Redesigning a minibinder against a DUF4240 protein

Our target was a DUF4240 domain-containing protein from an unclassified Rathayibacter, and the sequence used may be just one domain of it. The site was largely helical, with a strand and some loops alongside, and it mixed hydrophobic patches with charged groups. The binder was a helical miniprotein of 70 residues.

Here is the target: MKTFDASGLEPLSDAEFWPVIDVLGGKLWQKTIASAERELARREDQQILRWAETVGLKALQLNSVIDFGGDALWCLGATIGKGQAVFEAVQTDADTFDPRWWNDSSLSVLFIGSGALERRHGPLIVTTSFTPTHKHLMHRAYPDSF

And here is the starting binder: RWEEVEKVLELGYDLFDLTKDEKPTLFLIAFYAVETNLSEEEVKDVLRAFKEYSENGGSQAEFLRRLFSQ

Folding the sequences together gives this model.
Amino acid sequence: MKTFDASGLEPLSDAEFWPVIDVLGGKLWQKTIASAERELARREDQQILRWAETVGLKALQLNSVIDFGGDALWCLGATIGKGQAVFEAVQTDADTFDPRWWNDSSLSVLFIGSGALERRHGPLIVTTSFTPTHKHLMHRAYPDSF
Amino acid sequence: RWEEVEKVLELGYDLFDLTKDEKPTLFLIAFYAVETNLSEEEVKDVLRAFKEYSENGGSQAEFLRRLFSQ
Repeated sequence: MKTFDASGLEPLSDAEFWPVIDVLGGKLWQKTIASAERELARREDQQILRWAETVGLKALQLNSVIDFGGDALWCLGATIGKGQAVFEAVQTDADTFDPRWWNDSSLSVLFIGSGALERRHGPLIVTTSFTPTHKHLMHRAYPDSF
Repeated sequence: RWEEVEKVLELGYDLFDLTKDEKPTLFLIAFYAVETNLSEEEVKDVLRAFKEYSENGGSQAEFLRRLFSQ
């Protein structure tokens, strides 16, 4: 299985990043996510990797200003997946976030980059600057660790 | 950390035919397994439980929430 490391790559500009998200049309469904993957898959591999890093950095930016609690990873995907205006509004004022935005599929927004590459190369791993934190992955599983 | 995550991902791909919508859940299971230091047999048990849950129409978000609350 191939692994591609996108961490540290130059992020895309807003003009390069958001058009892929705009394909979703604000609808966080597997079908619209697949459409965004197909759009991104039209680009060269290096730009797809930079796109993947860019969505990771945007997830880190949201994490720095908002604690989404137990559904955080889906909430991060939903906030980014709603588009640039929503992302910037929530980053400026956390109370803008609407918990009705996230669903089972919104997590997949964070994986559009690797999904686009997989359409071309088959199963693979893309690593970015964003990784789930202990808080995202553990609620009360380690009493002795807290 | 990524090296151990990659091993769990490879195990999941080796054990199951994954659909596209199952891949993000596999990634989070892999991070969970590394963070909680699961043995290979514990990883296999989680992966089998996931596939059974998914094949019965269960919500992947709900499976992960239950797993993360263990």

Every structure and effect on binding here was computed, so take them as plausible guesses, not measurements.

At the start, the binder's first helix lay along target I125, its second covered target L107, F111 and H134, and its fourth met target W74. Each mutant was built on the best design so far, the baseline, and compared with it. Mutations always refer to the binder.

We began with R1I and E6D, a pair predicted to be very harmful. R1, at the binder's tip, had hydrogen-bonded to the backbone of target P132, and E6, in the first helix, to target T3. Isoleucine cannot make that side-chain bond and aspartate has less reach, but the mutant had no reliable placement, so we could not tell which mattered.

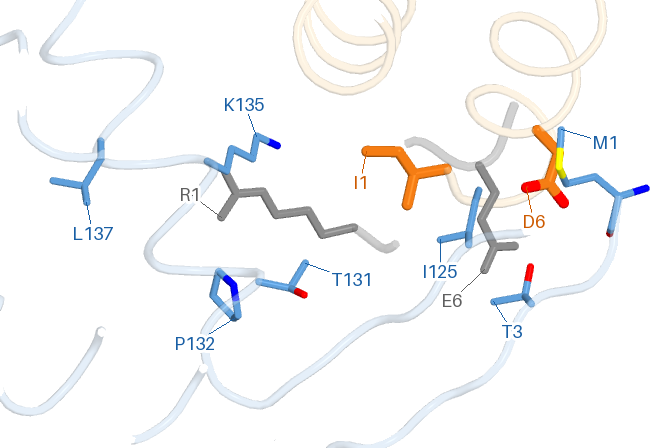
E6D and R1I near target T3, I125 and P132, with old side chains gray, new ones orange and target residues blue. Dashes in these pictures mark polar contacts in a single prediction; the discussion ignores those that don't recur across predictions.

T19D was expected to reduce affinity sharply. T19 sat in the loop before the second helix, with no consistent target contact, and the mutant could not be placed with confidence. The contacts did not explain this, though the charge may have disturbed the loop.

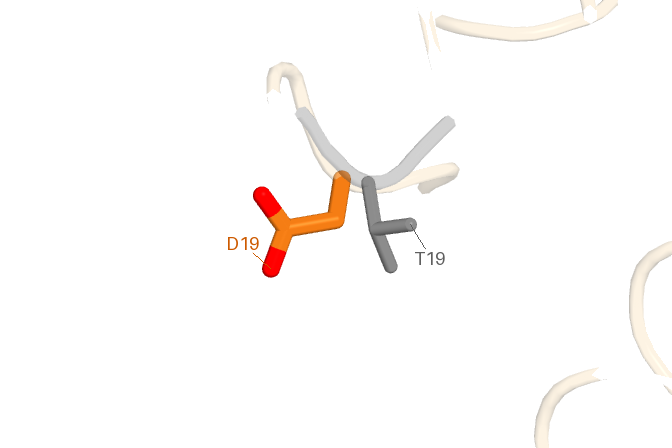
T19D, with no target residue near enough to draw.

With F31Q, in the second helix, the modelled interaction got much stronger. Phenylalanine had rested against target T131, P132 and L137. Glutamine hydrogen-bonded to the P132 backbone and touched T133, while the whole binder shifted. Perhaps a slimmer, flexible side chain let it settle where the rigid ring had not. This became the baseline.

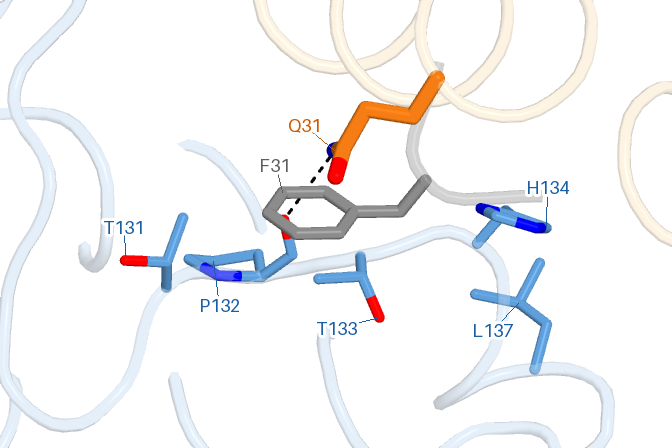
F31Q beside target T131, P132, T133 and L137.

E6W with S59L was predicted to be harmless but no help. Tryptophan gave up the hydrogen bond to target T3 and spread onto P123 and L124, while leucine, in the loop before the fourth helix, leaned on target D104, which serine had only grazed. Gains and losses may have cancelled, and neither mutation was kept.

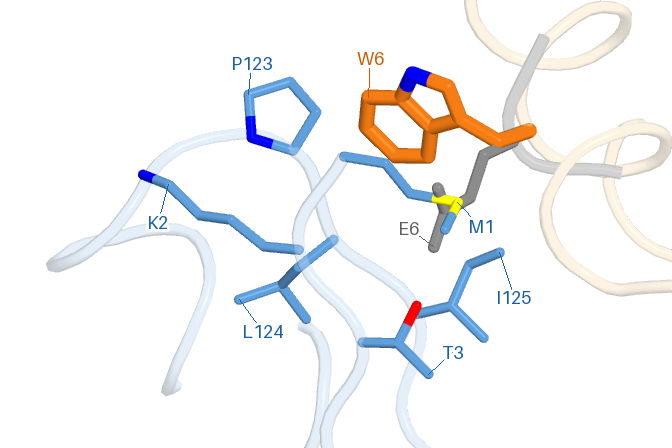
E6W among target M1, T3, P123, L124 and I125.

Next came Y32Q and R65K, which together weakened the modelled interaction. Binder position 32, in the second helix, still touched target H134, and position 65, in the fourth, kept its salt bridge to target D71. With the same partners retained, the contacts offered no clear reason.

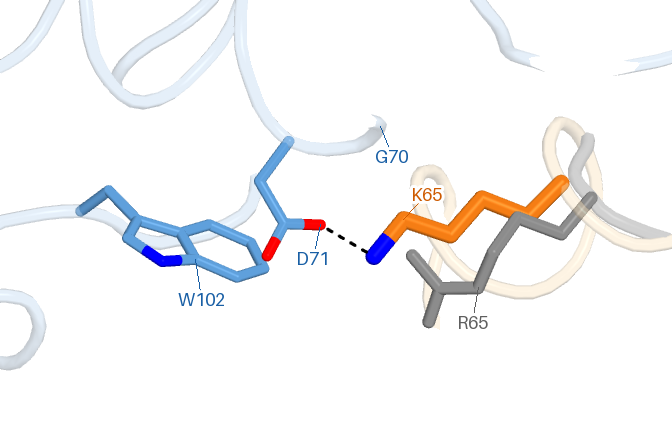
R65K near target D71 and W102.

K20I, at the start of the second helix, was expected to enhance affinity. Lysine had formed a salt bridge with target E37. Isoleucine gave that up and nestled against target I33 and A34, while its backbone hydrogen-bonded to Q30 and S108. A compact hydrophobic group presumably suited this nonpolar patch better than an exposed charge. K20I joined F31Q in the baseline.

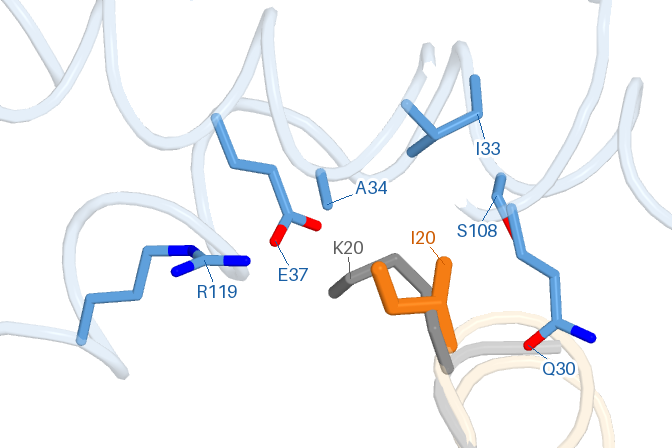
K20I beside target Q30, I33, A34, E37 and S108.

For L9F with L28W, the prediction was a large loss of affinity. L9, in the first helix, had touched target M1 and I125, and L28, in the second, target L73, P132 and T133. No dependable complex emerged. Either ring may have been too big for a space that fitted leucine.

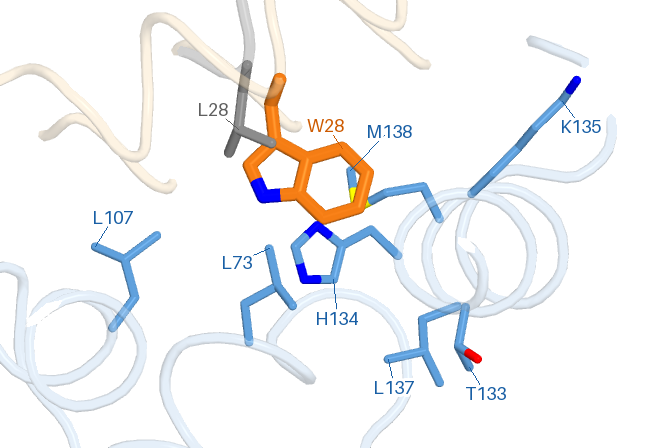
L28W near target L73, L107 and T133.

W2T and E35K made the modelled interaction far weaker, again without a trustworthy placement. W2, in the first helix, had covered target T3, I125, T127 and T131, an area threonine could hardly span. E35, in the second, had hydrogen-bonded to target H134, and lysine reversed its charge. Either could have been responsible.

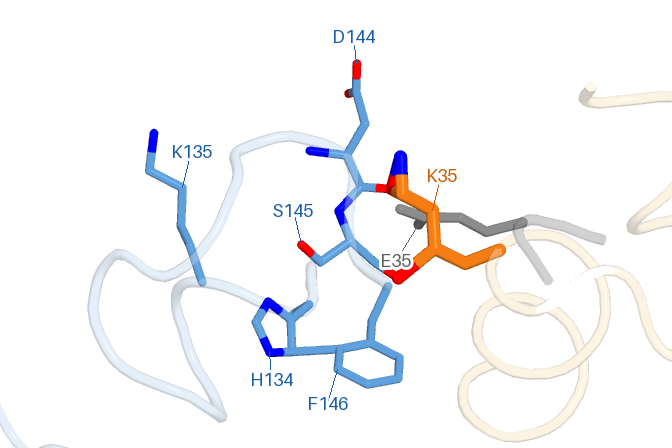
E35K near target H134 and K135.

V5F plus E35Q was predicted to be harmful. In the first helix, phenylalanine kept valine's contact with target I125 and added F146. Glutamine traded the hydrogen bond to target H134 for one to S145, and binder E6 lost its bond to the target T3 backbone. The new contacts apparently did not repay the old.

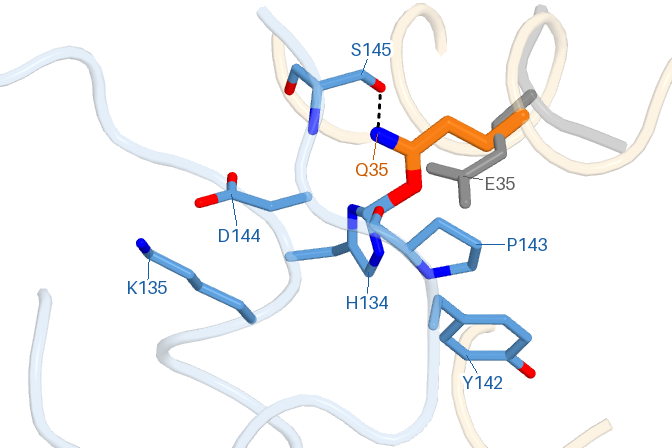
E35Q near target H134 and S145.

D21F with E35A was expected to reduce affinity greatly. D21, early in the second helix, had hydrogen-bonded to target S105 and, through its backbone, to Q30, whereas phenylalanine scarcely reached Q30. Alanine touched target F146 but lost the bond to H134. Polar anchors had gone from both ends of the helix, a plausible cause.

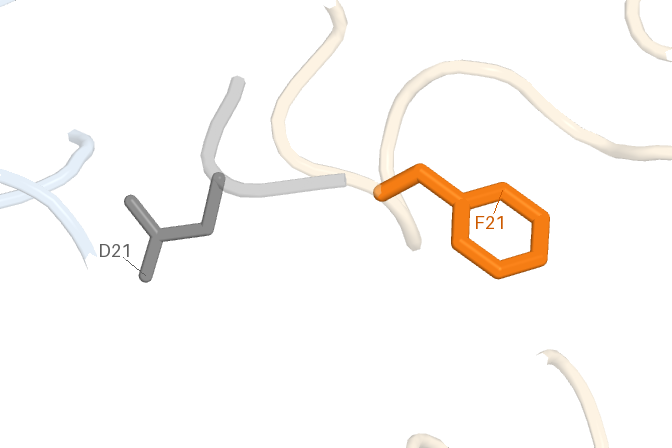
D21F, with the old binder laid onto the new pose and no target residue within drawing range.

Y13R, in the first helix, was predicted to be severely harmful. Tyrosine had lain against target E118 and P123 and hydrogen-bonded to E118. You might expect arginine to pair with that glutamate, but it kept only P123, and the helix lost hydrogen bonds to target M1 and T3. The ring probably positioned its hydroxyl in a way a flexible chain could not copy.

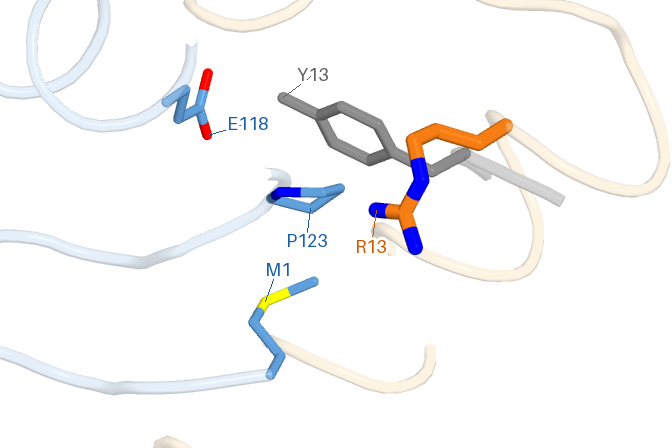
Y13R beside target M1, E118 and P123.

Q31L and A61Q together strengthened the modelled interaction. Leucine gave up the bond to the target P132 backbone and lay against H134 and K135, so that bond was evidently dispensable. In the fourth helix, glutamine kept alanine's contacts with target W74, W102 and D104 and reached far enough to hydrogen-bond to D71. We could not divide the credit. The baseline now carried I20, L31 and Q61.

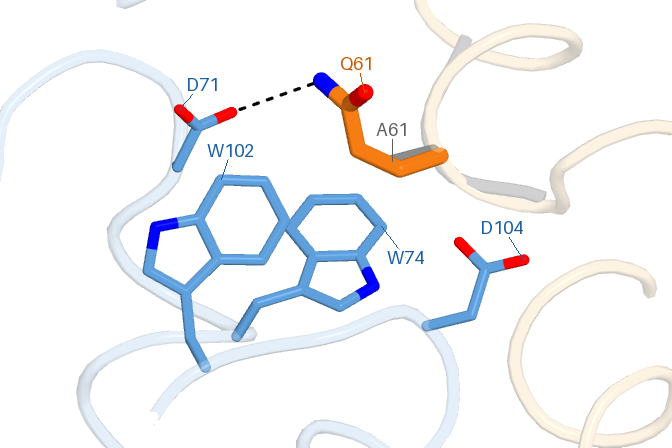
A61Q among target D71, W74, W102 and D104.

Then E35K with F68L was expected to cut affinity heavily. By now binder E35 formed a salt bridge with target K135, which lysine could not. F68, in the fourth helix, had sat among target M138, Y142 and F146, and leucine lost both aromatic partners. The binder shifted, and its W2 left target T3 and T131.

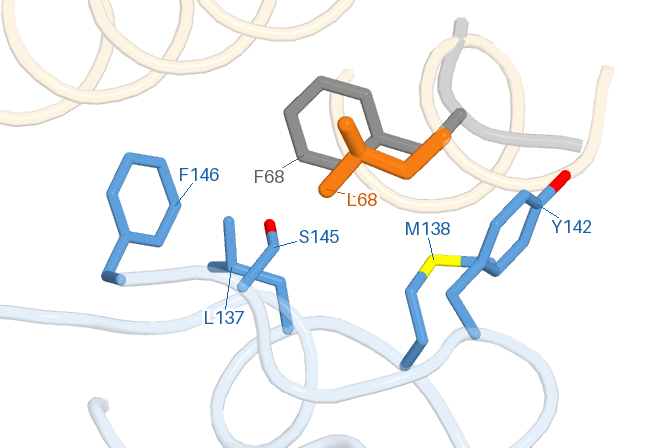
F68L near target L137, M138, Y142 and F146.

S59M left the modelled interaction about unchanged. Serine's hydrogen bond to target D104 gave way to simple contact from methionine, suggesting a tolerant loop position. Serine stayed.

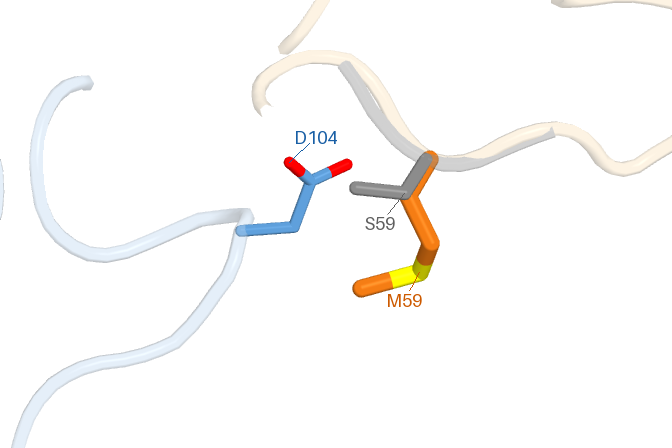
S59M beside target D104.

Q61W was predicted to be harmless, with no real gain. Like glutamine, tryptophan hydrogen-bonded to target D71 and lay against W74 and W102. Both carry an NH donor, which may explain the tie, and we kept glutamine.

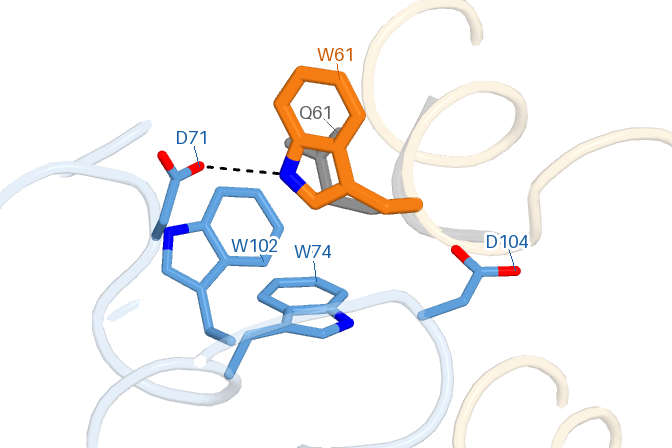
Q61W among target D71, W74, W102 and D104.

With R65I, the modelled interaction got weaker. Arginine had rested on target Y142, while the shorter isoleucine met L137 instead, and far away binder W2 lost target T3 and T131. Arginine's long reach and flat, charged tip may have suited the tyrosine ring.

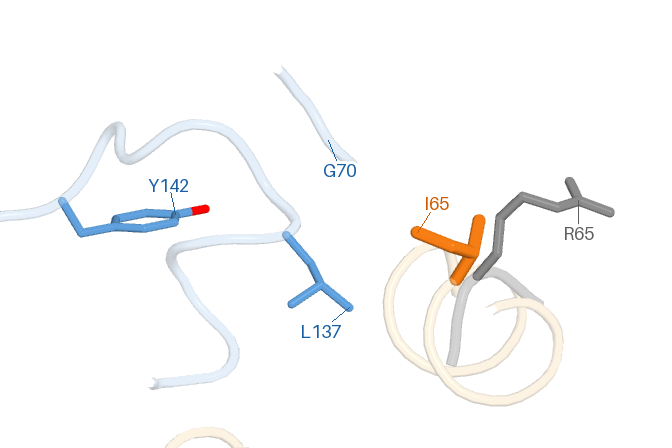
R65I near target L137 and Y142.

P24S and S69F were predicted to do considerable harm. In the second helix, serine kept proline's contacts with target L107, S108 and F111 and even added a hydrogen bond to S108. Near the binder's end, phenylalanine found no lasting partner where serine had brushed target Y142 and S145. Losing proline's rigid, nonpolar ring could have been the cost, but the pair left that uncertain.

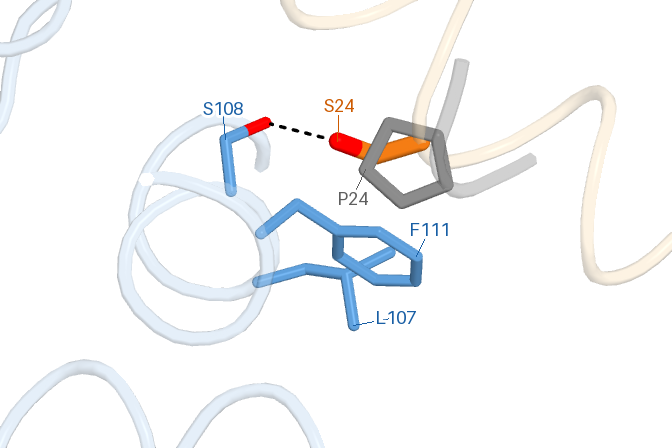
P24S against target L107, S108 and F111.

I20H with F68W was expected to reduce affinity. Histidine hydrogen-bonded to target E37 but lost A34 and the backbone bonds to Q30 and S108, resembling the earlier lysine. Tryptophan gained target K135 and H139 but left F146 and S145. Either exchange might have been a poor one.

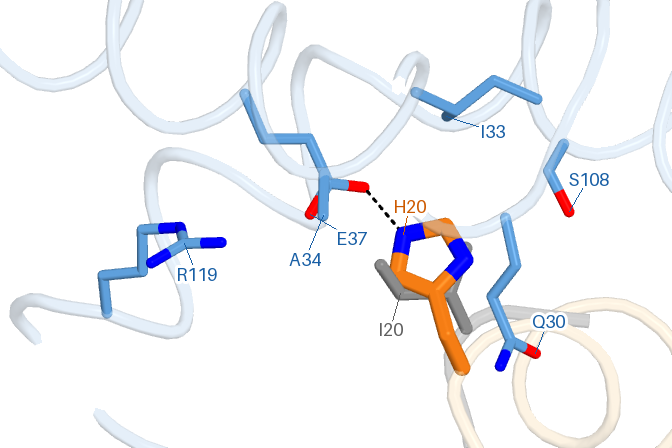
I20H near target Q30, I33, A34 and E37.

E35S with L64A also gave a weaker modelled interaction. Serine replaced the salt bridge to target K135 with a hydrogen bond. In the fourth helix, alanine still touched target W74, though with less surface to offer than leucine. Both probably thinned existing contacts, and neither was kept.

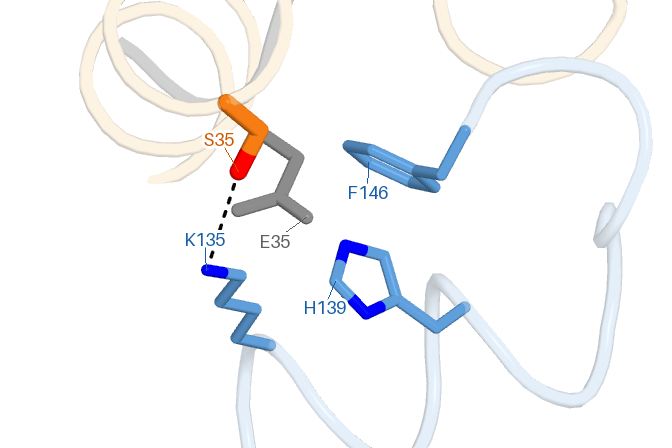
E35S near target K135 and F146.

The best design overall therefore carried K20I, F31L and A61Q, and it was predicted to bind far more strongly than the start, with a confidently modelled interface.

Here is its sequence: RWEEVEKVLELGYDLFDLTIDEKPTLFLIALYAVETNLSEEEVKDVLRAFKEYSENGGSQQEFLRRLFSQ

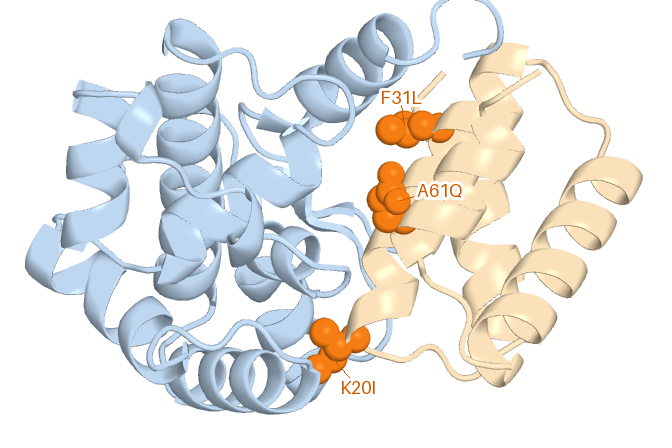
The final complex, with the target pale blue, the binder pale orange and side chains that differ from the start as orange spheres.

So what did this target want? The predictions favored a compact hydrophobic residue at binder position 20, against target I33 and A34, and tyrosine at 13, against target E118 and P123. At binder 31 they favored something slimmer than phenylalanine, either glutamine or, alongside Q61, leucine. At 61, glutamine and tryptophan served equally, each offering a hydrogen bond to target D71 while resting on W74 and W102. Arginine was preferred at 65, and position 59 was forgiving.

Other preferences rested on paired mutations and were less certain. The predictions favored keeping the binder's aromatic W2 over target I125 and T127, and F68 among target M138, Y142 and F146. They also favored binder P24 against target L107 and F111, leucines at 9, 28 and 64, and the acids D21 and E35, facing target S105 and K135. Every mutant that replaced E35 fared worse, although none changed it alone.

The things to avoid, by these predictions, were arginine at binder 13, aspartate at 19, isoleucine at 65 and, more tentatively, lysine at 35 or larger rings at 9 and 28. A new hydrogen bond or a bigger side chain was no guarantee of a predicted gain, and what each mutation gave up deserved as much attention as what it added.